Interviewer: The target is bacterial methylmalonyl-CoA mutase, with this sequence: MIEKFEERESRRPRIMVAKIGQDGHDRGAKVVATAFADLDFDVDIGALFWMPGEVAKQAVENDAHVIGMSTKDPGHSTLLPELVKELKGLDREDIMVVVGGVIPAQDYDFLYEHGASAIFGPGTVIPVAAQKVIEELGRRHA

The starting minibinder is: SMALRMMIILAAIFEIFYHLDQGYSVDQIIARYERLARETGSPEKRDVYRRILPGPRVPARAERQ

Predicted starting complex, target first:
Amino acid sequence: MIEKFEERESRRPRIMVAKIGQDGHDRGAKVVATAFADLDFDVDIGALFWMPGEVAKQAVENDAHVIGMSTKDPGHSTLLPELVKELKGLDREDIMVVVGGVIPAQDYDFLYEHGASAIFGPGTVIPVAAQKVIEELGRRHA
Amino acid sequence: SMALRMMIILAAIFEIFYHLDQGYSVDQIIARYERLARETGSPEKRDVYRRILPGPRVPARAERQ
């Protein structure tokens, strides 16, 4: 039971990536969806223009382990706290939130303080960005 | 490890969106990951990068580039 459940859990980690904000990346979303279809992970690319409440609802309904919030505009300072608030309202604070995109250096501390477990800026070195996520995933799977 | 694979996947997703914003074509992005898969010394990165490449497809108009 435990080992089979653990194998199924690691075989089916679920990542939802939401592009919050307006951009014309519908071809990019198709590339990402196609590229990750063959992986052992369930990767969902959220619909464009979803508000934080809809993202939270969909992540909960899909039992996502991680939400990746992708933004290229300055809305991340408003959208991240609202997403976390919506998750708290659904009693799913256990869903990890990470942020990616072009993020000004001055905003990193704010995002960490408001619930980002990792931030993926341009040129992010994976080991540095991964430390908090790896630690948190270890706690949640313990 | 699952956590490491998840981080590699997340980093790749955000990087793809970043390059699309910079004006790279889908074909350029795919070629980049083909190269990274060949060049990386990390077995976990290699596995992820190879799996994000397009699967087998029947060419519709022309030979594979």

Designer: All the structures and outcomes here are computed predictions, untested by experiment.

Interviewer: Up, down or flat: how does the binder substitution Y18I affect predicted binding?

Designer: Down. Y18, on the binder's first helix, rests against the target's V102 and P122, and the mutant cannot be placed reliably on the target. Isoleucine may lack the reach and broad face of the ring. Y18 stays.

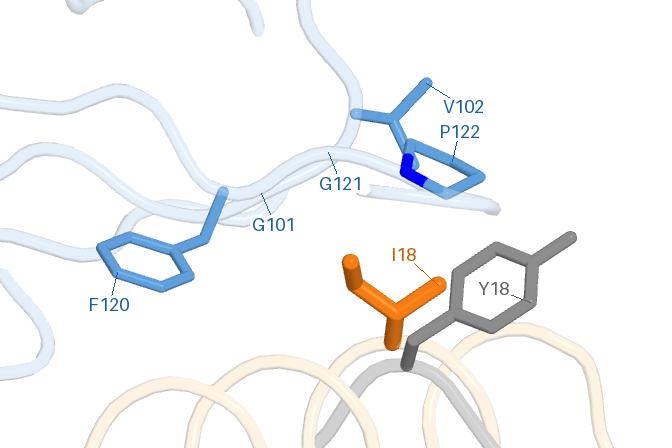
Y18I near target V102 and P122, with the old side chain gray, the new one orange and target residues blue. The close-ups each come from a single predicted structure, whose polar contacts are dashed; the discussion ignores those that don't recur across predictions.

Interviewer: Would A12V strengthen the binder's grip?

Designer: No, predicted binding stays roughly where it is. A12, in the first helix, only grazes the target's F36. Valine adds nonpolar bulk, but the mutant's placement is uncertain, so its contacts cannot explain the result. A12 stays.

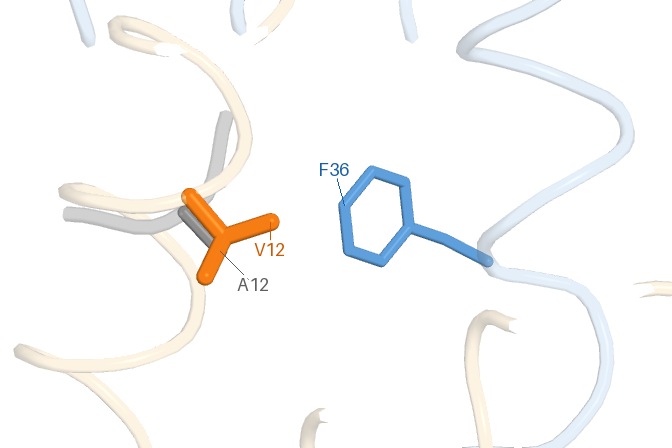
A12V beside target F36.

Interviewer: Rank Y24D against the best design so far. Which binds more strongly?

Designer: Neither; they look equivalent in the predictions. This position lies in a binder loop, where neither tyrosine nor aspartate keeps contact with the target, which probably explains why so different a side chain is tolerated. The substitution is not kept.

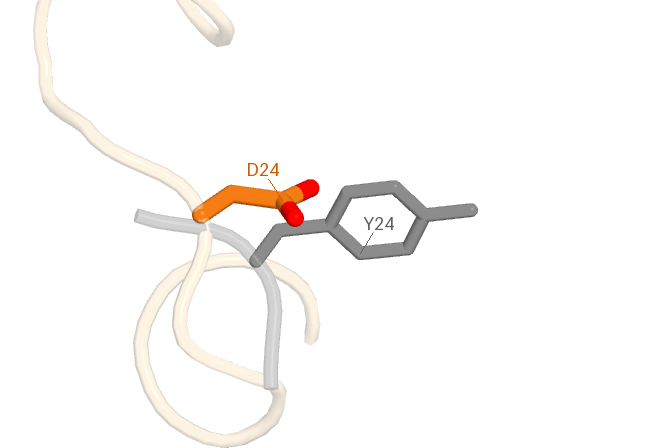
Y24D, with no target residue close enough to be drawn.

Interviewer: Might the mutant with I13M and F14H bind more poorly?

Designer: Yes, poorer binding is expected. On the first helix, I13 meets the target's V17, V32 and F36, while F14 lies against target strands at G68 to S70, V98 to G100, and F120. The mutant has no dependable placement. Polar histidine may suit that largely nonpolar surface badly, but methionine could also contribute. Both are dropped.

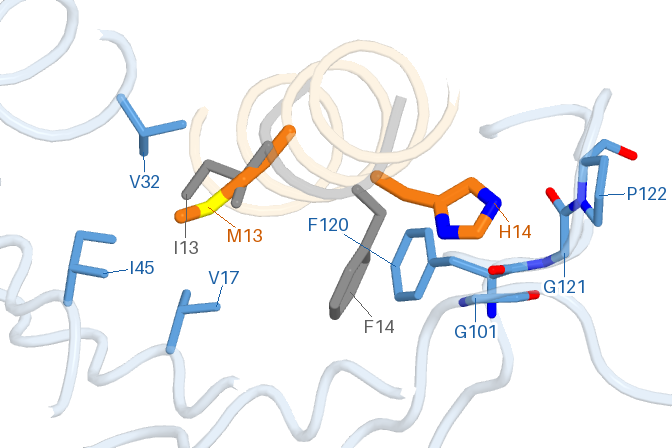
I13M and F14H laid onto the earlier design's pose, near target V17, V32 and F120.

Interviewer: Do I9Y and D21Y together improve affinity?

Designer: No, predicted affinity drops. Both sit on the first helix. I9 nestles against the target's F36, L39 and F41, and D21 forms a hydrogen bond with target H25 and a salt bridge with target K72. How the mutant sits is unclear. Tyrosine may crowd the first site, and it removes the charge at the second. Neither is kept.

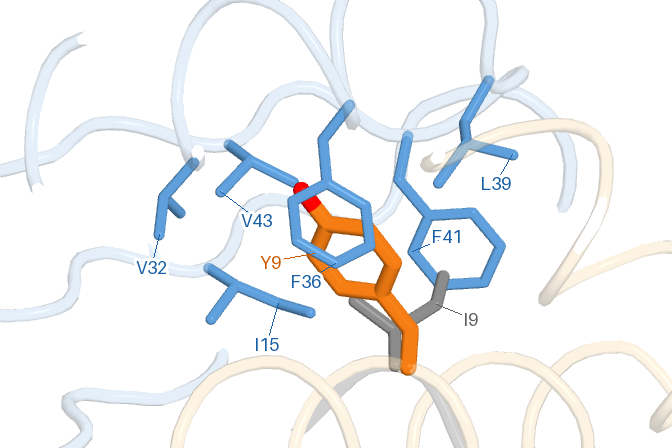
I9Y laid onto the earlier design's pose, near target F36, L39 and F41.

Interviewer: Does P56L send predicted binding up, down or nowhere?

Designer: Up, by a lot. P56, in the third helix, makes no lasting target contact, whereas leucine reaches the target's A35. Binder A12 also settles against target F36 and binder I52 against target L39, though binder V26 leaves target V31. Proline lacks the backbone hydrogen used in helical bonding, so leucine plausibly steadies the helix while adding nonpolar contact. This becomes the best design so far.

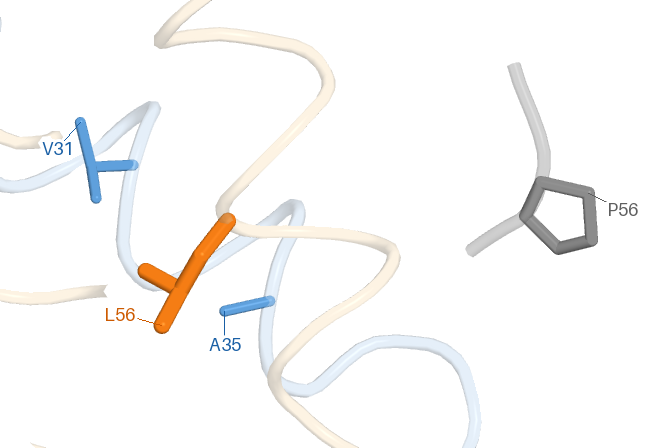
P56L near target V31 and A35, with the old binder laid onto the new pose.

Interviewer: Would adding M7V and L10K strengthen the grip?

Designer: No, the predicted grip weakens greatly. In the first helix, M7 touches the target's F120, I126 and V133, and L10 touches its I15, V98 and F120. No trustworthy arrangement emerges for the mutant. Burying lysine's charge among those greasy side chains is probably costly, and valine has less reach than methionine, but the effects cannot be separated. Both are discarded.

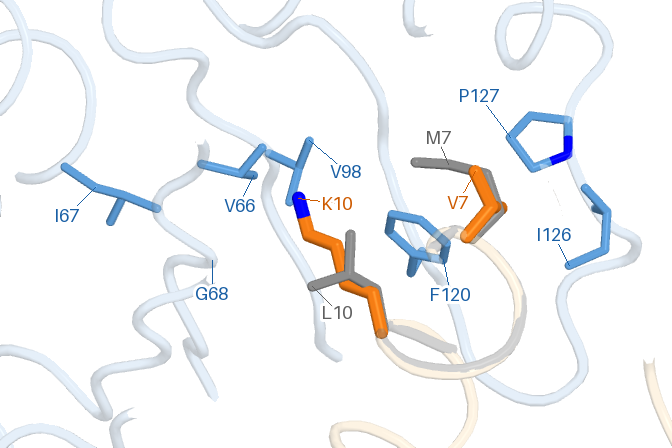
M7V and L10K laid onto the earlier design's pose, near target V98, F120 and I126.

Interviewer: Which binds more strongly, the I13V mutant or the best design so far?

Designer: Neither; they are predicted to be about equal. Valine is one carbon smaller but still meets the target's V32, F36 and V17, so a compact branched side chain seems sufficient. Elsewhere, binder R5 gains contact with target D40, binder R51 loses its salt bridge to that residue, and binder I52 leaves target L39. I13 stays.

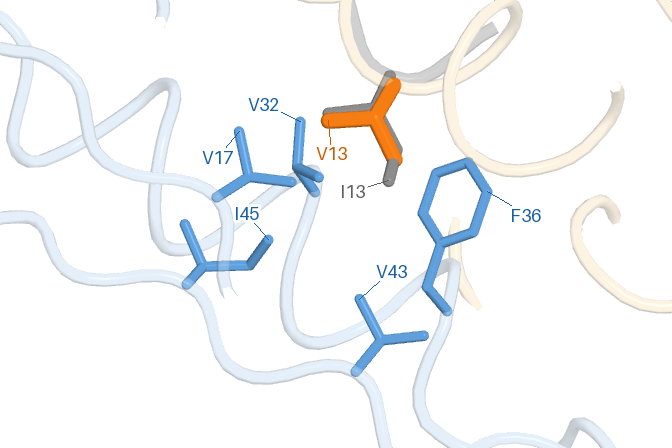
I13V among target V17, V32 and F36.

Interviewer: Might I13W be expected to bind more poorly?

Designer: Yes, far poorer binding is expected. Tryptophan keeps isoleucine's target neighbours and also reaches the target's S70, and binder V26 regains target V31. However, binder F14 loses target V98. The large ring may crowd the site and unseat the adjacent phenylalanine, so touching more of the target need not mean fitting it better. I13 stays again.

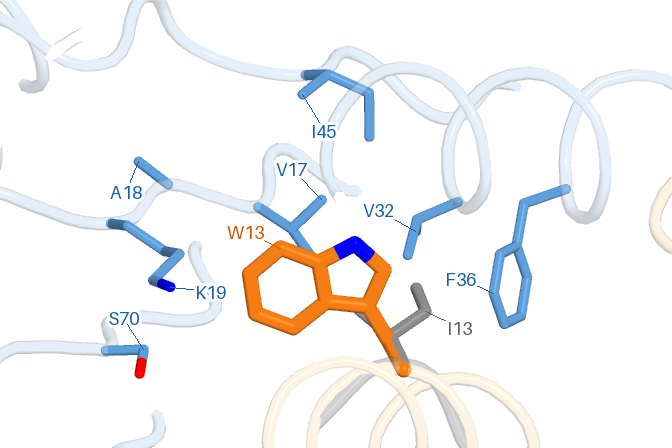
I13W among target V17, V32, F36 and S70.

Interviewer: Can you tell me whether L10M with G55H improves affinity?

Designer: No, computed affinity drops steeply. Methionine keeps leucine's contacts with the target's I15, V98 and F120. On the third helix, G55 only brushes target T34 and A35, while histidine presses against them and forms a hydrogen bond with target D38. Binder A11 also gains target I126. These contacts don't explain the loss, though methionine's flexibility or histidine's bulk might. Neither is kept.

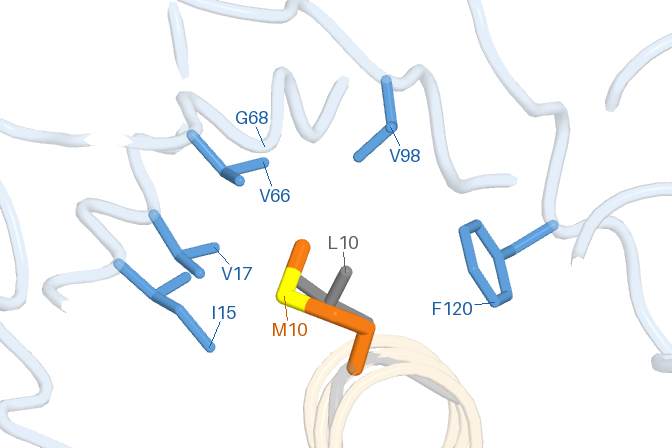
L10M near target I15, V98 and F120.

Interviewer: Up, down or flat for L56V with E63V?

Designer: Down, in the prediction. Both are on the third helix. L56 rests against the target's A35, whereas the shorter valine only skims target V31 and A35. E63 forms a salt bridge with target R27, and valine there has no lasting contact. Either loss could matter, as could valine's weaker preference for helices. Both are dropped.

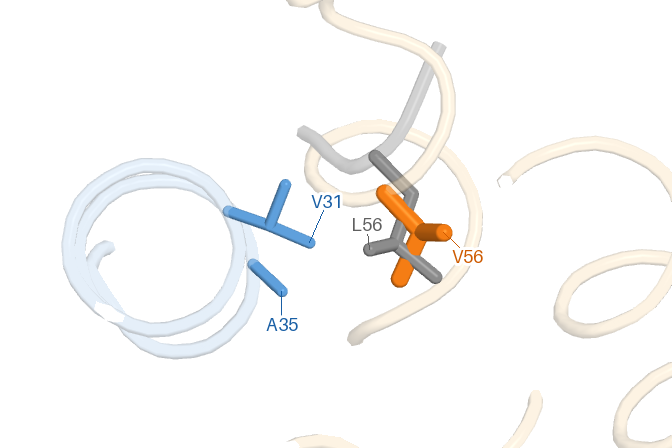
L56V near target V31 and A35.

Interviewer: Would F14V with F17L tighten the binder's hold?

Designer: No, the modelled hold is much weaker. Of F14's broad contact with the target's strands, valine retains only target G100. One helical turn along, leucine keeps F17's contacts with target K19, G28 and V32 but loses A29. Binder I16 and I52 also lose target V32 and L39 respectively, although binder V58 gains target T34. The smaller side chains probably leave space unfilled, so both phenylalanines stay.

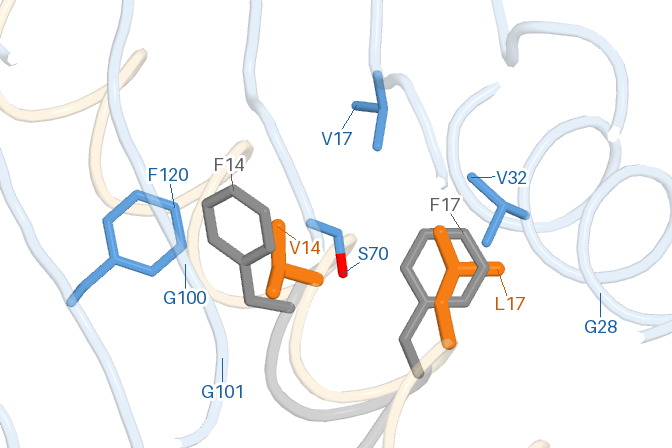
F14V and F17L near target G28, V32, G100 and F120.

Interviewer: How does E63D rank against the best design so far?

Designer: They look equivalent in predicted binding. Aspartate keeps the charge but is shorter, and the salt bridge to the target's R27 disappears with nothing in its place. That bridge therefore seems dispensable, which hints that L56V matters more in the earlier pair, without proving it. E63 stays.

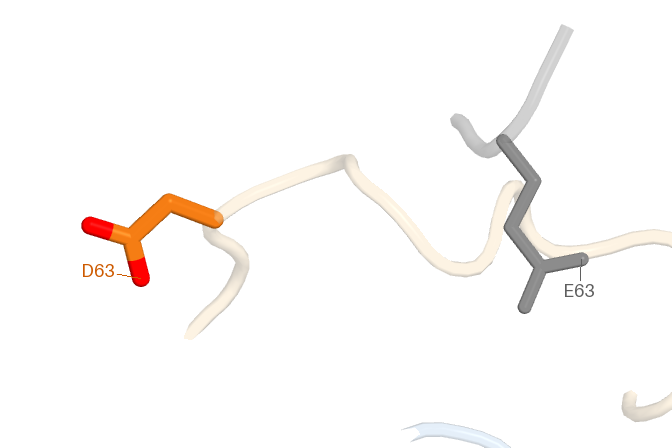
E63D with the old binder laid onto the new pose and no target residue close enough to be drawn.

Interviewer: Might F14H with G55F bind more poorly?

Designer: Yes, much poorer binding is expected. F14 spreads across the target's strands, and G55 lies just within reach of target T34 and A35. The mutant's position is too uncertain to assign new contacts. A polar ring at 14 or a bulky one at 55 could be responsible, and neither is seen alone. Both are discarded.

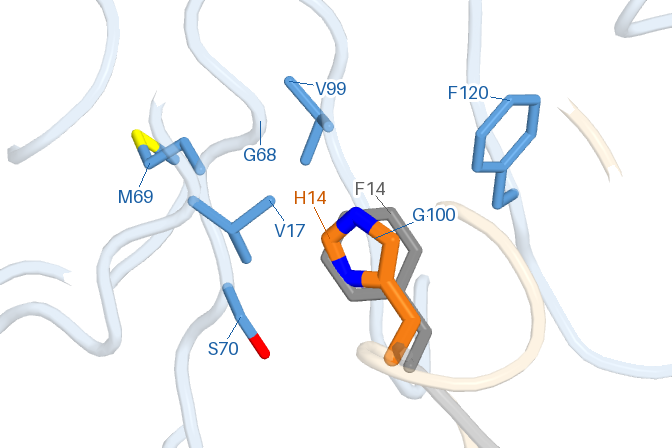
F14H near target G68, M69, S70, G100 and F120.

Interviewer: Do A11D and E15D improve affinity?

Designer: Yes, predicted affinity improves. On the first helix, A11 touches the target's F120, and aspartate keeps that contact while extending to target I126. Position 15 has no persistent target contact before or after. Binder R5 gains contact with target D40 as binder R51 loses its salt bridge there. The added reach may help, but a charge beside nonpolar residues is no obvious advantage, so the contacts explain little. The pair carries forward with P56L.

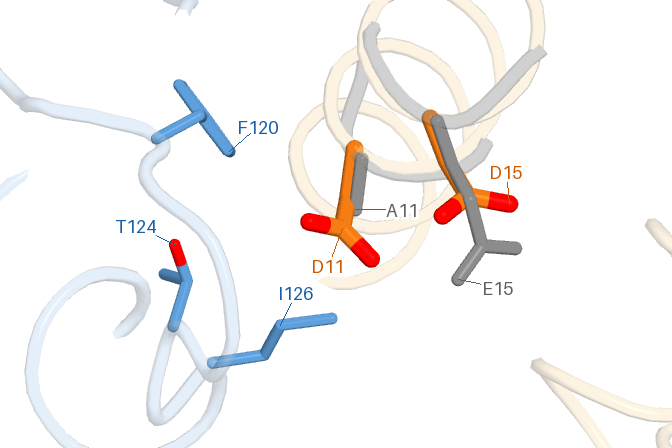
A11D and E15D with target F120, T124 and I126.

Interviewer: Is predicted binding up, down or flat with M2W?

Designer: Flat. M2, at the start of the first helix, touches the target's M1, I2, F5, P13, F41 and L137. Tryptophan retains only target F5 and L137. Its broad ring may compensate, or this end of the helix may simply be forgiving. M2 stays.

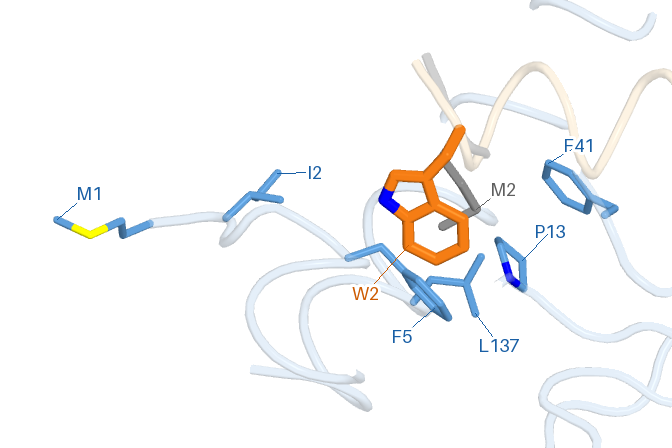
M2W near target F5, P13, F41 and L137.

Interviewer: Would V58R with P59F strengthen the grip?

Designer: Yes, the pair strengthens predicted binding. On the third helix, V58 has no regular target partner, while arginine forms a salt bridge with the target's D38. P59 touches target V31, and phenylalanine extends that contact to K30 and T34 on the same target helix. Charge pairing, wider packing and the removal of another helical proline could each contribute. Both join the best design so far.

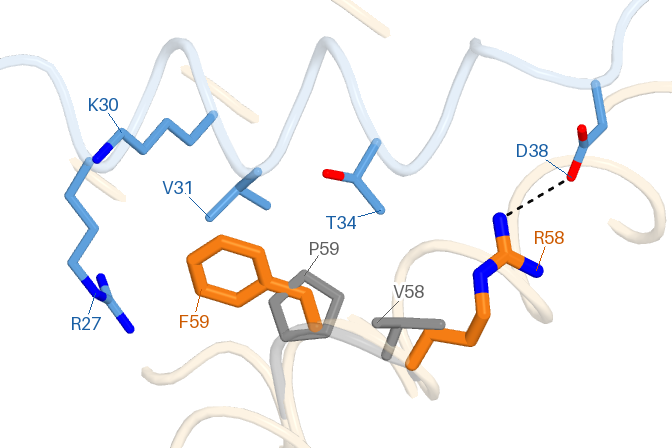
V58R and P59F near target K30, V31, T34 and D38.

Interviewer: Rank R5D against that design. Which binds more strongly?

Designer: Neither; the predictions are about level. R5, in the first helix, touches the target's F41 and forms a salt bridge with its D40. Aspartate keeps only the F41 contact, but binder R51 takes over the bridge to target D40, which may offset the loss. R5 stays.

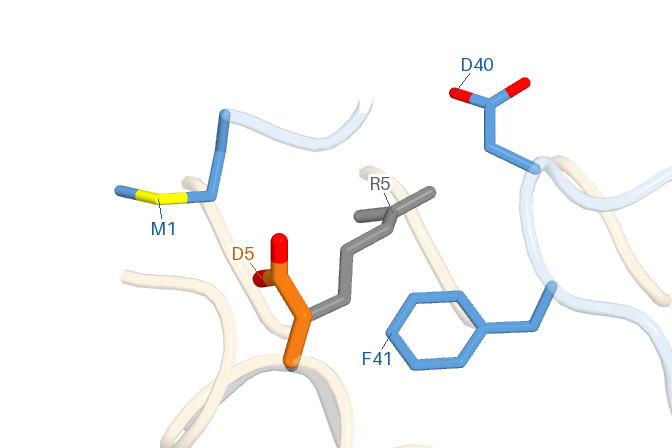
R5D near target D40 and F41.

Interviewer: Which design is best overall?

Designer: The one carrying A11D, E15D, P56L, V58R and P59F, which is predicted to bind far better than the start: SMALRMMIILDAIFDIFYHLDQGYSVDQIIARYERLARETGSPEKRDVYRRILPGLRRFARAERQ

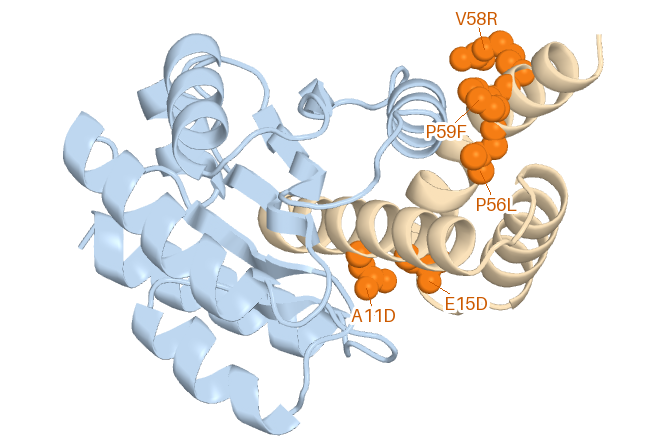
The whole final complex, with the target pale blue, the binder pale orange and side chains that differ from the start as orange spheres.

Interviewer: What does this target want from a binder?

Designer: The predictions favor a nonpolar face on the binder's first helix, built around M7, I9, L10, I13, F14 and F17, with Y18 alongside. They favor aromatic rings at 14, 17 and 18, although only 18 is changed alone. Position 13 suits a compact branched residue, either isoleucine or valine. Aspartates at 11 and 15 are favored as a pair.

On the third helix, the clearest predicted gain comes from leucine replacing proline at 56, against the target's A35. Arginine at 58, facing target D38, and phenylalanine at 59, along the target helix, add to it together. The binder's positions 2 and 24 look tolerant, and the salt bridges from its R5 and E63 each seem replaceable or optional.

The predictions argue against tryptophan at 13 and isoleucine at 18. With less certainty, because these substitutions come in pairs, they also discourage a charge at 10, a small or polar residue at 14, and a bulky ring at 55.